Mutations in a minibinder directed at a bacterial response regulator

The target was a response regulator from Gammaproteobacteria, or possibly one domain of it.

Target sequence: MTKTPKRLRTDQILIKLLHDHSKVPFSNTSIRDRYLLALSEAERPDPSQLRKHIYKELLRLESANVIERYAGTTGRGCKFIFRSEHDDVSLEGKPSPFEMESERSESSMDVETQRALKDELSNRKVELVASIGEAEEYQRLNNKYPALRSVVKTQYFESRERSTKLLGQLRAVESILISIGSPT

Starting binder sequence: QEIDFPGFVNELTDKADSVSQLETLVLAFEKSHDRMKKHGEPIERIERVIAKAKAKIERLKAEEAAASGLNQ

Modelled complex:
Amino acid sequence: MTKTPKRLRTDQILIKLLHDHSKVPFSNTSIRDRYLLALSEAERPDPSQLRKHIYKELLRLESANVIERYAGTTGRGCKFIFRSEHDDVSLEGKPSPFEMESERSESSMDVETQRALKDELSNRKVELVASIGEAEEYQRLNNKYPALRSVVKTQYFESRERSTKLLGQLRAVESILISIGSPT
Amino acid sequence: QEIDFPGFVNELTDKADSVSQLETLVLAFEKSHDRMKKHGEPIERIERVIAKAKAKIERLKAEEAAASGLNQ
Repeated sequence: MTKTPKRLRTDQILIKLLHDHSKVPFSNTSIRDRYLLALSEAERPDPSQLRKHIYKELLRLESANVIERYAGTTGRGCKFIFRSEHDDVSLEGKPSPFEMESERSESSMDVETQRALKDELSNRKVELVASIGEAEEYQRLNNKYPALRSVVKTQYFESRERSTKLLGQLRAVESILISIGSPT
Repeated sequence: QEIDFPGFVNELTDKADSVSQLETLVLAFEKSHDRMKKHGEPIERIERVIAKAKAKIERLKAEEAAASGLNQ
């Protein structure tokens, strides 16, 4: 049977994150952190407001069968997976309630390039957070498993170097966005 | 040349020069703090780094507000 898919108006930042998480399980917390990193500093909401928004949006997506509980997980700490086969529902992006309006986006640079640079910034932030977490994990493993210390030490210092490089890359993209009048 | 995660994140905090950079770092540090606390690891040093990063955020926000003429 062929039907026109029903349109579900969904936060546009969240839609992008779902596609980025295609086939990868995620939790409320993991998607919320990435959502936060997609917002400029001026757009960042109170943590309680963000938590409520993400929770409500994920419940709507689950009830529409756009996301489903990942096998073997239950309860409030469960993980979800994005169903790429949701043919009866079409996601239509709506503006985030936290994004600021277009008058701040007036720039001499074309809109698509400016959007791509903001995506670059968001991606560097995600990579930086992950790389810092790796360094912390290597400290834990070093302390717990003395037999692995030489290997873990190498990995720790590599993750430190990567984190420092990412901070520099993040700064570079931020500097460009500032010079073209875009909020970071 | 010993592993010292709290010392490393303190160095990152010193290098960061914008509110956006520091807020990204604080997110990462708070996640690490939660994991370290859960595993019973010492957390006092990372708590001091988080407090330092948050104080630096507030200082930079105040400087930005003063520069834009939004003082009060």

All structures and effects on binding described here were predicted by calculation rather than measured.

The first round changed binder Val9 to Thr and Val19 to Leu. Val9, in helix 1, grazed target Ile132, and Val19, in helix 2, rested against target Glu41. The prediction was essentially unchanged, so the starting design remained the baseline. Leu19 kept the same partner and Thr9 had none, suggesting that little was gained or lost.

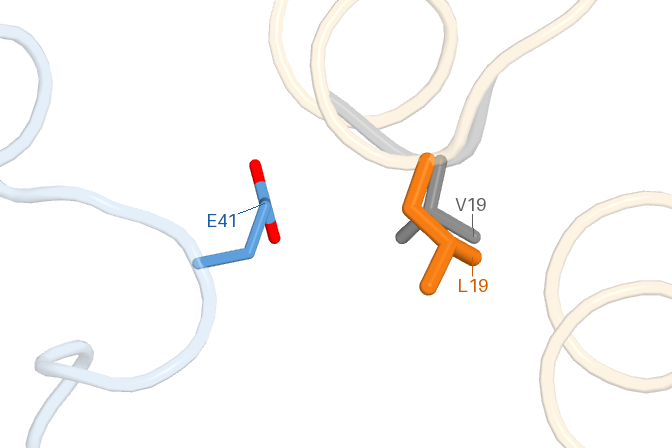
Val19 to Leu beside target Glu41, with the old side chain gray, the new one orange and target residues blue. Dashes in these pictures mark polar contacts in a single prediction; a bond that most other predictions lack is treated as absent in the text.

The second round combined Lys15 to Ala with Arg45 to Lys. The backbone of Lys15, in helix 1, hydrogen-bonded to target Arg171, whereas Arg45, in helix 3, had no steady partner. This variant came out ahead and became the baseline. Ala15 lay lightly against target Leu167 and Arg171, and Lys45 stayed unengaged. Removing a long, positive side chain near Arg171 may have helped, although neither mutation was tested alone.

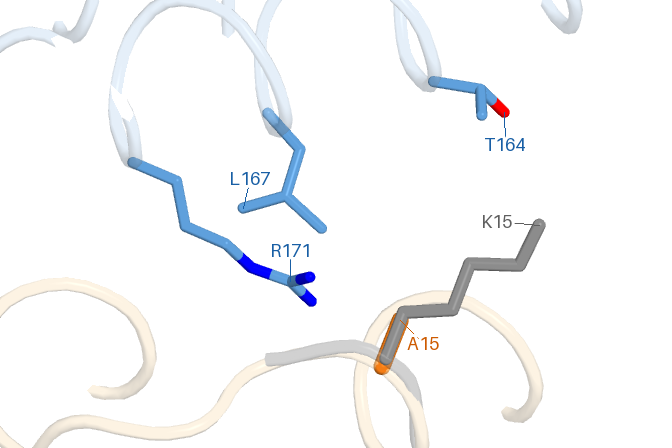
Lys15 to Ala with target Thr164, Leu167 and Arg171.

Round three changed Gln1 to Phe, Asp4 to Tyr and Ser32 to His. In the N-terminal loop, Gln1 contacted target Lys153 and Phe157, and the Asp4 backbone bonded to target Tyr156. Ser32, in helix 2, touched target Glu136. The calculation had no real preference, and the baseline stood. His32 gained a hydrogen bond to Glu136 while position 1 lost its backbone bond to Lys153, changes that perhaps offset each other.

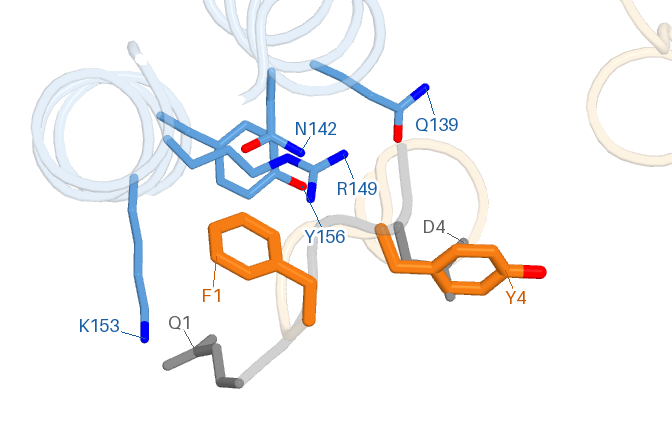
Gln1 to Phe and Asp4 to Tyr near target Lys153 and Tyr156, with the old binder laid onto the new pose.

Round four introduced Val9 to Ala, Asn10 to Ser and His39 to Tyr. Of the old residues, only His39 in helix 2 made a substantial contact, against target Arg140. The calculation favored this variant, which became the baseline. Tyr39 also lay against Arg140, while Ala9 and Ser10 had no steady partners. A larger aromatic ring may suit the flat guanidinium group of arginine, but indirect contributions from helix 1 could not be excluded.

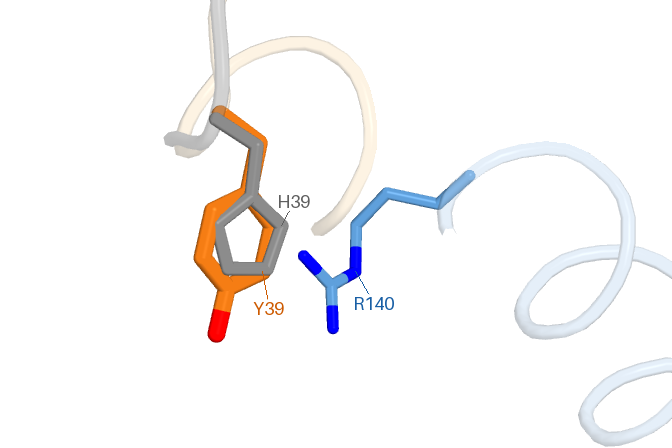
His39 to Tyr beside target Arg140.

In round five, the binder mutations were Leu12 to Pro, Ala15 to Gln and Glu41 to Tyr. Leu12 touched target Ile132, the Ala15 backbone now bonded to target Arg171, and binder Glu41, in a loop, bonded to target Asn143. The variant came out behind and was dropped. Pro12 only brushed target Leu167, Gln15 kept the backbone bond, and Tyr41 leaned on target Arg140. Proline may have disturbed helix 1 while also removing a hydrophobic contact.

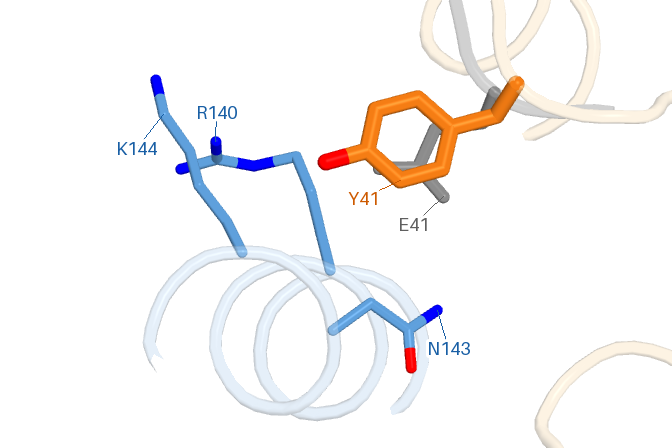
Binder Glu41 to Tyr with target Arg140, Asn143 and Lys144.

Round six changed Phe5 to Ala, Phe8 to Trp and Gln21 to Arg. In helix 1, Phe5 sat among target Ile132, Ala135, Glu136 and Gln139, and Phe8 against target Arg160 and Ser163. Gln21, in helix 2, touched target Leu167 and Arg171 and hydrogen-bonded to Glu174. The combination was strongly disfavored. Ala5 retained only Gln139, although Trp8 reached Ile132 and Ala135. Arg21 formed a salt bridge with Glu174 but approached the positive Arg171. Both the missing ring and charge repulsion were plausible causes.

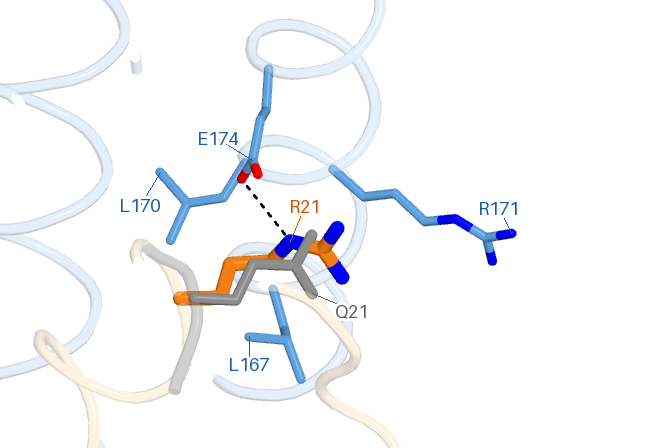
Gln21 to Arg among target Leu167, Leu170, Arg171 and Glu174.

Round seven paired Gln21 to Asn with Ser32 to Arg, at positions contacting target Glu174 and Glu136, respectively. The variant came out level and was not kept. Asn21 preserved the hydrogen bond, suggesting that a shorter amide could serve. Arg32 made a salt bridge with Glu136, possibly offset by contacts lost elsewhere along helix 2.

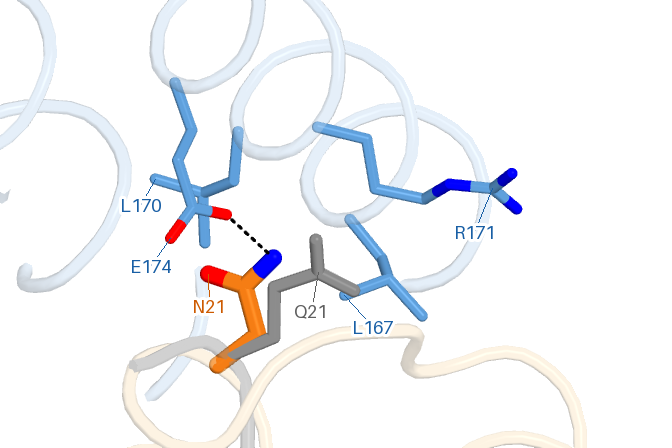
Gln21 to Asn with target Leu167, Arg171 and Glu174.

Round eight changed Asp17 to Tyr and Thr24 to Trp. Asp17, in the loop before helix 2, formed a salt bridge with target Arg171, and Thr24 touched target Lys125. The prediction placed the pair behind the baseline. Tyr17 exchanged the salt bridge for packing and a bond to the Arg171 backbone, and Trp24 extended to target Val129. Binder Glu23 also lost its salt bridge with target Arg44, so the added bulk may not have repaid the lost charge pairing.

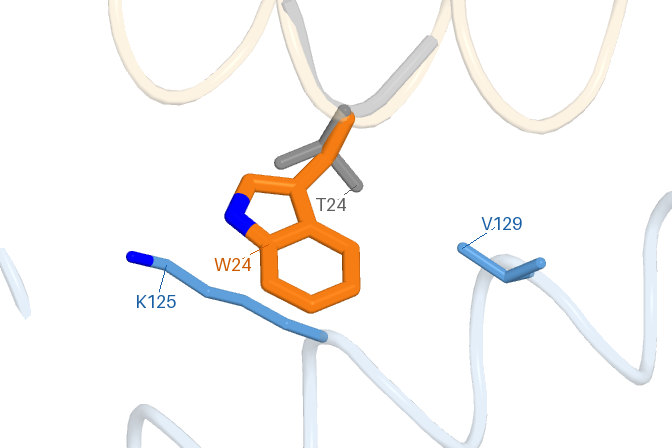
Thr24 to Trp with target Lys125 and Val129, the old binder overlaid on the new pose.

Round nine combined Ser18 to His, Glu23 to Lys and Leu27 to His. Ser18 hydrogen-bonded to target Glu174, Glu23 paired with target Arg44, and Leu27 lay against target Asp33 and Leu37. This variant came out far behind. It could not be placed reliably on the target, so its contacts were unknown, though reversing the charge opposite Arg44 may have contributed.

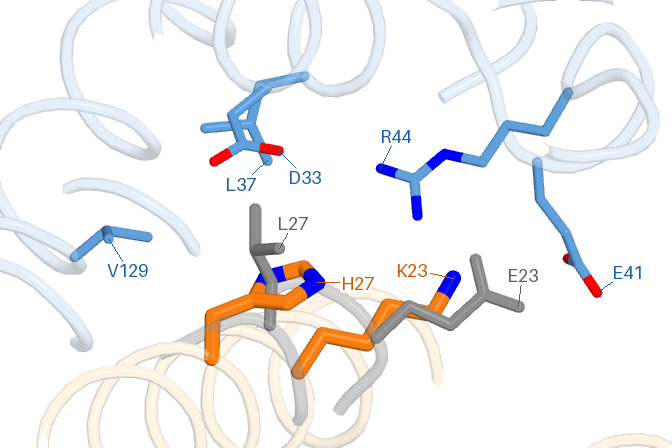
Leu27 to His and Glu23 to Lys laid onto the earlier pose, near target Asp33, Leu37 and Arg44.

Round ten changed Glu23 to Ser, Tyr39 to Phe and Lys61 to Glu. Glu23 lay near target Glu41 as well as Arg44, Tyr39 touched target Arg140, and Lys61 in helix 3 grazed target Glu41. The calculation disfavored the set. Ser23 hydrogen-bonded to target Glu41, Phe39 stayed against Arg140, and Glu61 had no steady partner. Losing the Arg44 salt bridge may have outweighed any relief of repulsion between the glutamates.

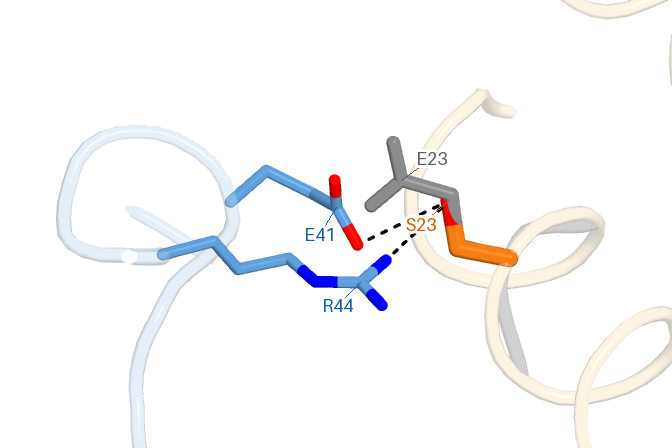
Glu23 to Ser with target Glu41 and Arg44.

In round eleven, Ser20 to Glu accompanied Gln21 to Leu and Glu23 to Thr. Ser20 bonded to target Lys125 and the Thr184 backbone, while Gln21 and Glu23 engaged target Glu174 and Arg44. The variant came out behind. Glu20 formed salt bridges with Arg44 and Lys125, but Leu21 could not hydrogen-bond to Glu174, and Thr23 touched only target Glu41. The new pairs apparently did not compensate for the original polar contacts.

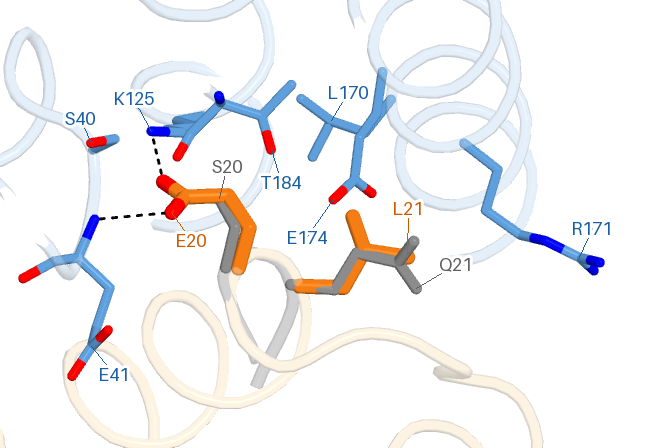
Ser20 to Glu and Gln21 to Leu with target Glu41, Lys125, Arg171 and Glu174.

Round twelve changed binder Ala15 to Glu, Gln21 to Glu and Glu41 to Leu. The old residues bonded to target Arg171, Glu174 and Asn143, respectively. The calculation strongly disfavored the result. The binder shifted, and none of the new residues held a steady contact. Placing a negative charge opposite Glu174 was one plausible trigger.

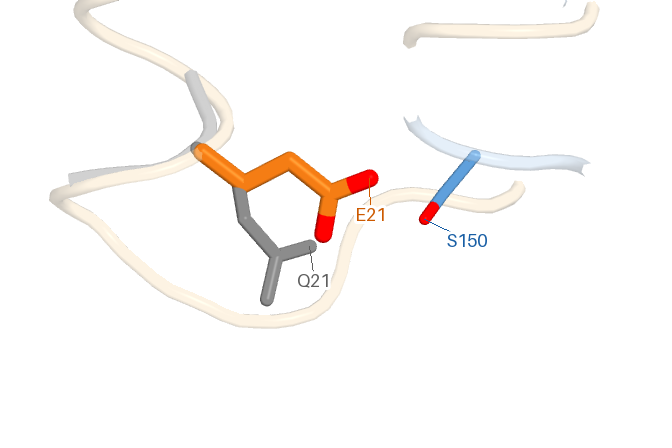
Gln21 to Glu with target Ser150, the old binder overlaid on the new pose.

Round thirteen introduced Asp4 to Phe, Leu27 to His and Met36 to Arg. Asp4 engaged target Tyr156, Leu27 touched target Asp33 and Leu37, and Met36 in helix 2 met target Glu136. The prediction hardly moved, and the baseline was retained. Phe4 lost the backbone bond and His27 moved to target Val129, while Arg36 formed a possibly compensating salt bridge with Glu136. This suggested that His27 alone did not explain round nine.

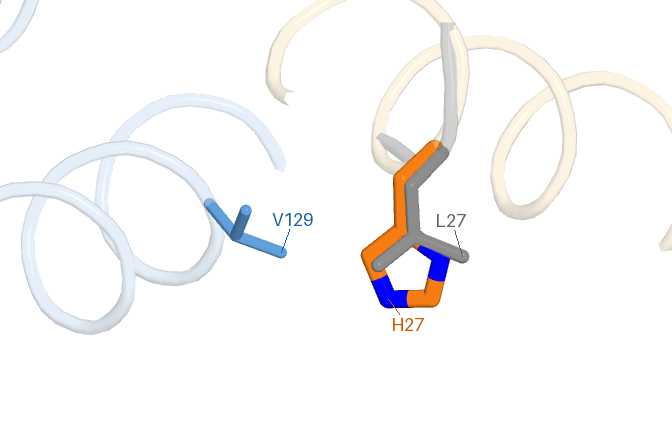
Leu27 to His beside target Val129, the old binder overlaid on the new pose.

Round fourteen changed binder Phe8 to Trp, Lys31 to Ile and Glu41 to Asn. Phe8 touched target Arg160 and Ser163, Lys31 paired with target Asp33, and Glu41 bonded to target Asn143. Neither favored nor disfavored, the variant was set aside. Trp8 added contact with target Ala135, perhaps balancing the polar contacts lost at the other two positions. Its tolerance here pointed toward positions 5 and 21 as the difficulty in round six.

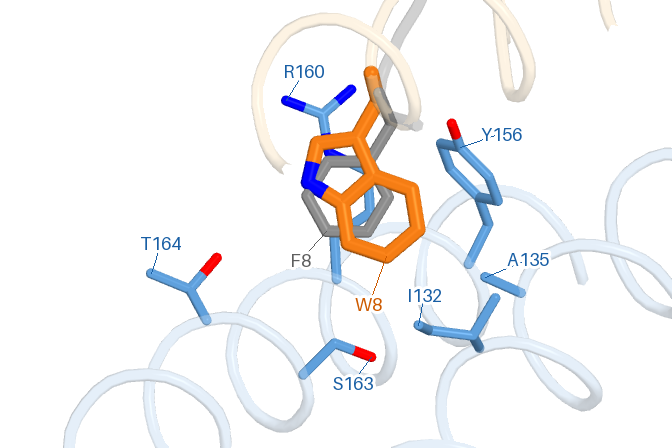
Phe8 to Trp with target Ala135, Arg160 and Ser163.

Round fifteen combined Ile3 to Leu, Phe29 to Met and Met36 to Phe. Ile3, in the N-terminal loop, nestled among target Gln139, Asn142, Lys153 and Tyr156, while Phe29 and Met36 touched target Ile132 and Glu136. The outcome was about even, leaving the baseline in place. Leu3 kept its neighbors and added target Phe157, Phe36 stayed on Glu136, and Met29 disengaged. These sites appeared to tolerate some exchange among hydrophobic side chains.

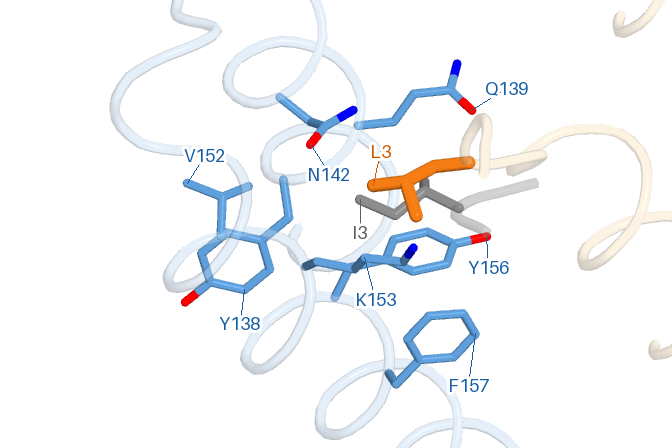
Ile3 to Leu among target Gln139, Asn142, Lys153, Tyr156 and Phe157.

Round sixteen changed Phe5 to Met and Ala28 to Leu. Both old residues touched target Ile132, and Ala28, in helix 2, also met target Val129. The pair came out behind in the prediction. Met5 lost Ile132, Leu28 kept its neighbors, and the salt bridge from binder Glu23 to target Arg44 disappeared. Methionine may have fitted less well than the ring, or leucine may have displaced helix 2.

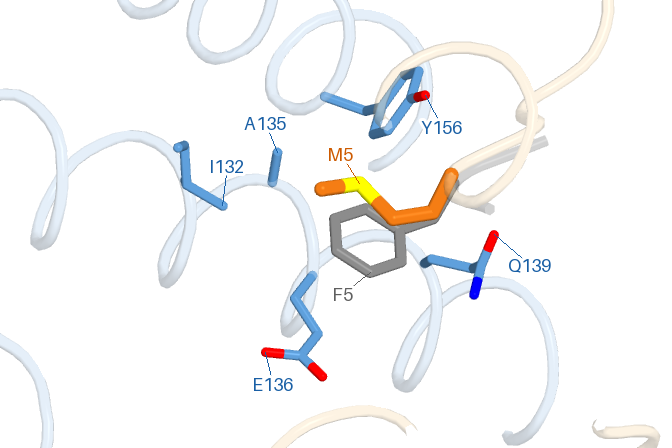
Phe5 to Met with target Ile132, Ala135, Glu136, Gln139 and Tyr156.

Round seventeen introduced Ile3 to Asp, Gln21 to Arg and Tyr39 to Arg, at positions facing target Tyr156, Glu174 and Arg140, respectively. The calculation disfavored this variant. Asp3 made backbone bonds to target Tyr156 and Arg160 but gave up the original packing. Arg21 and Arg39 formed salt bridges with target Glu174 and Glu136, yet each also approached a target arginine, which may have cancelled the benefit.

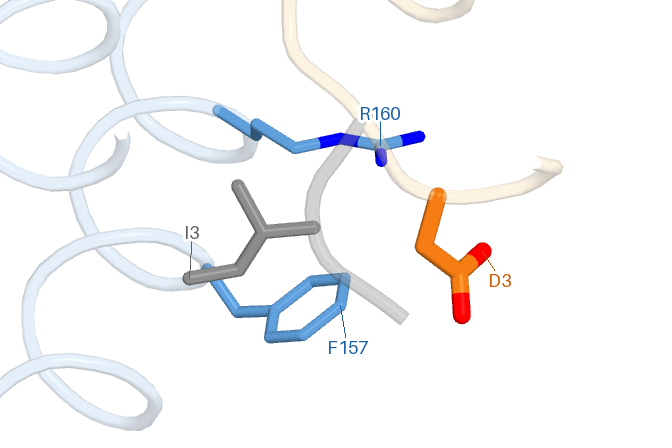
Ile3 to Asp with target Phe157 and Arg160, the old binder overlaid on the new pose.

Round eighteen changed Gln1 to Glu, Ile3 to Lys and Glu23 to Asp. Gln1 and Ile3 lay around target Lys153, and Glu23 paired with target Arg44. The variant came out behind. Asp23 kept the salt bridge, but Glu1 disengaged and Lys3 made only backbone bonds to target Tyr156 and Arg160. Lost packing at the N-terminus was therefore the likelier cause.

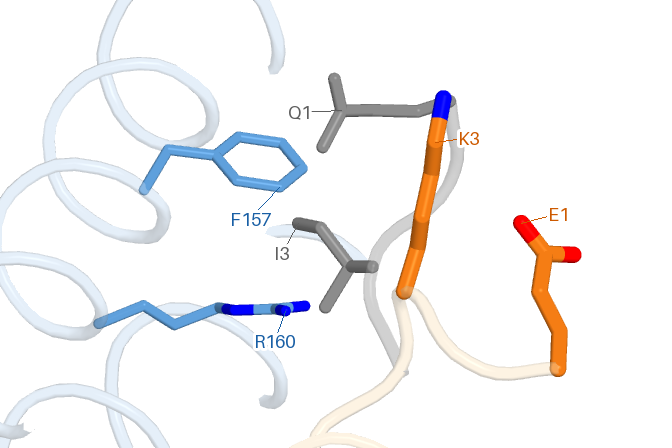
Ile3 to Lys and Gln1 to Glu with target Phe157 and Arg160, the old binder overlaid on the new pose.

The best design overall was the baseline from round four, carrying Val9 to Ala, Asn10 to Ser, Lys15 to Ala, His39 to Tyr and Arg45 to Lys. It came out ahead of the starting design, and its interface was predicted with confidence.

Final binder sequence: QEIDFPGFASELTDAADSVSQLETLVLAFEKSHDRMKKYGEPIEKIERVIAKAKAKIERLKAEEAAASGLNQ

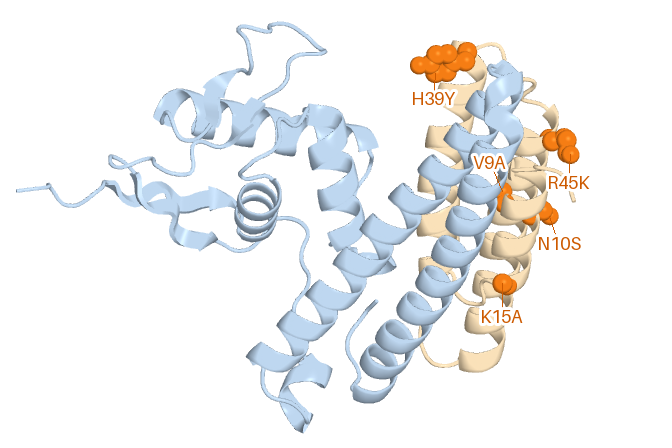
The final complex, with the target pale blue, the binder pale orange and side chains that differ from the start as orange spheres.

Because mutations always came in groups, preferences at single positions remained inferences. The predictions favored an aliphatic residue at binder position 3, against target Lys153 and Tyr156, and phenylalanine at position 5, against target Ile132 and Ala135. Either phenylalanine or tryptophan appeared to serve at position 8. Among the polar contacts, they favored aspartate at 17 opposite target Arg171, a neutral amide at 21 bonded to target Glu174, and glutamate at 23 paired with target Arg44. Alanine at 15 and tyrosine at 39, against target Arg140, accompanied the gains.

The calculations disfavored designs with a charge at position 3 or 21, no ring at position 5, proline within helix 1, or no acid at position 23, as well as those with added bulk at 24 or 28. New salt bridges did not bring any variant ahead, and where the target's acids lay beside its arginines, the predictions favored neutral hydrogen bonding and aromatic packing over added charge.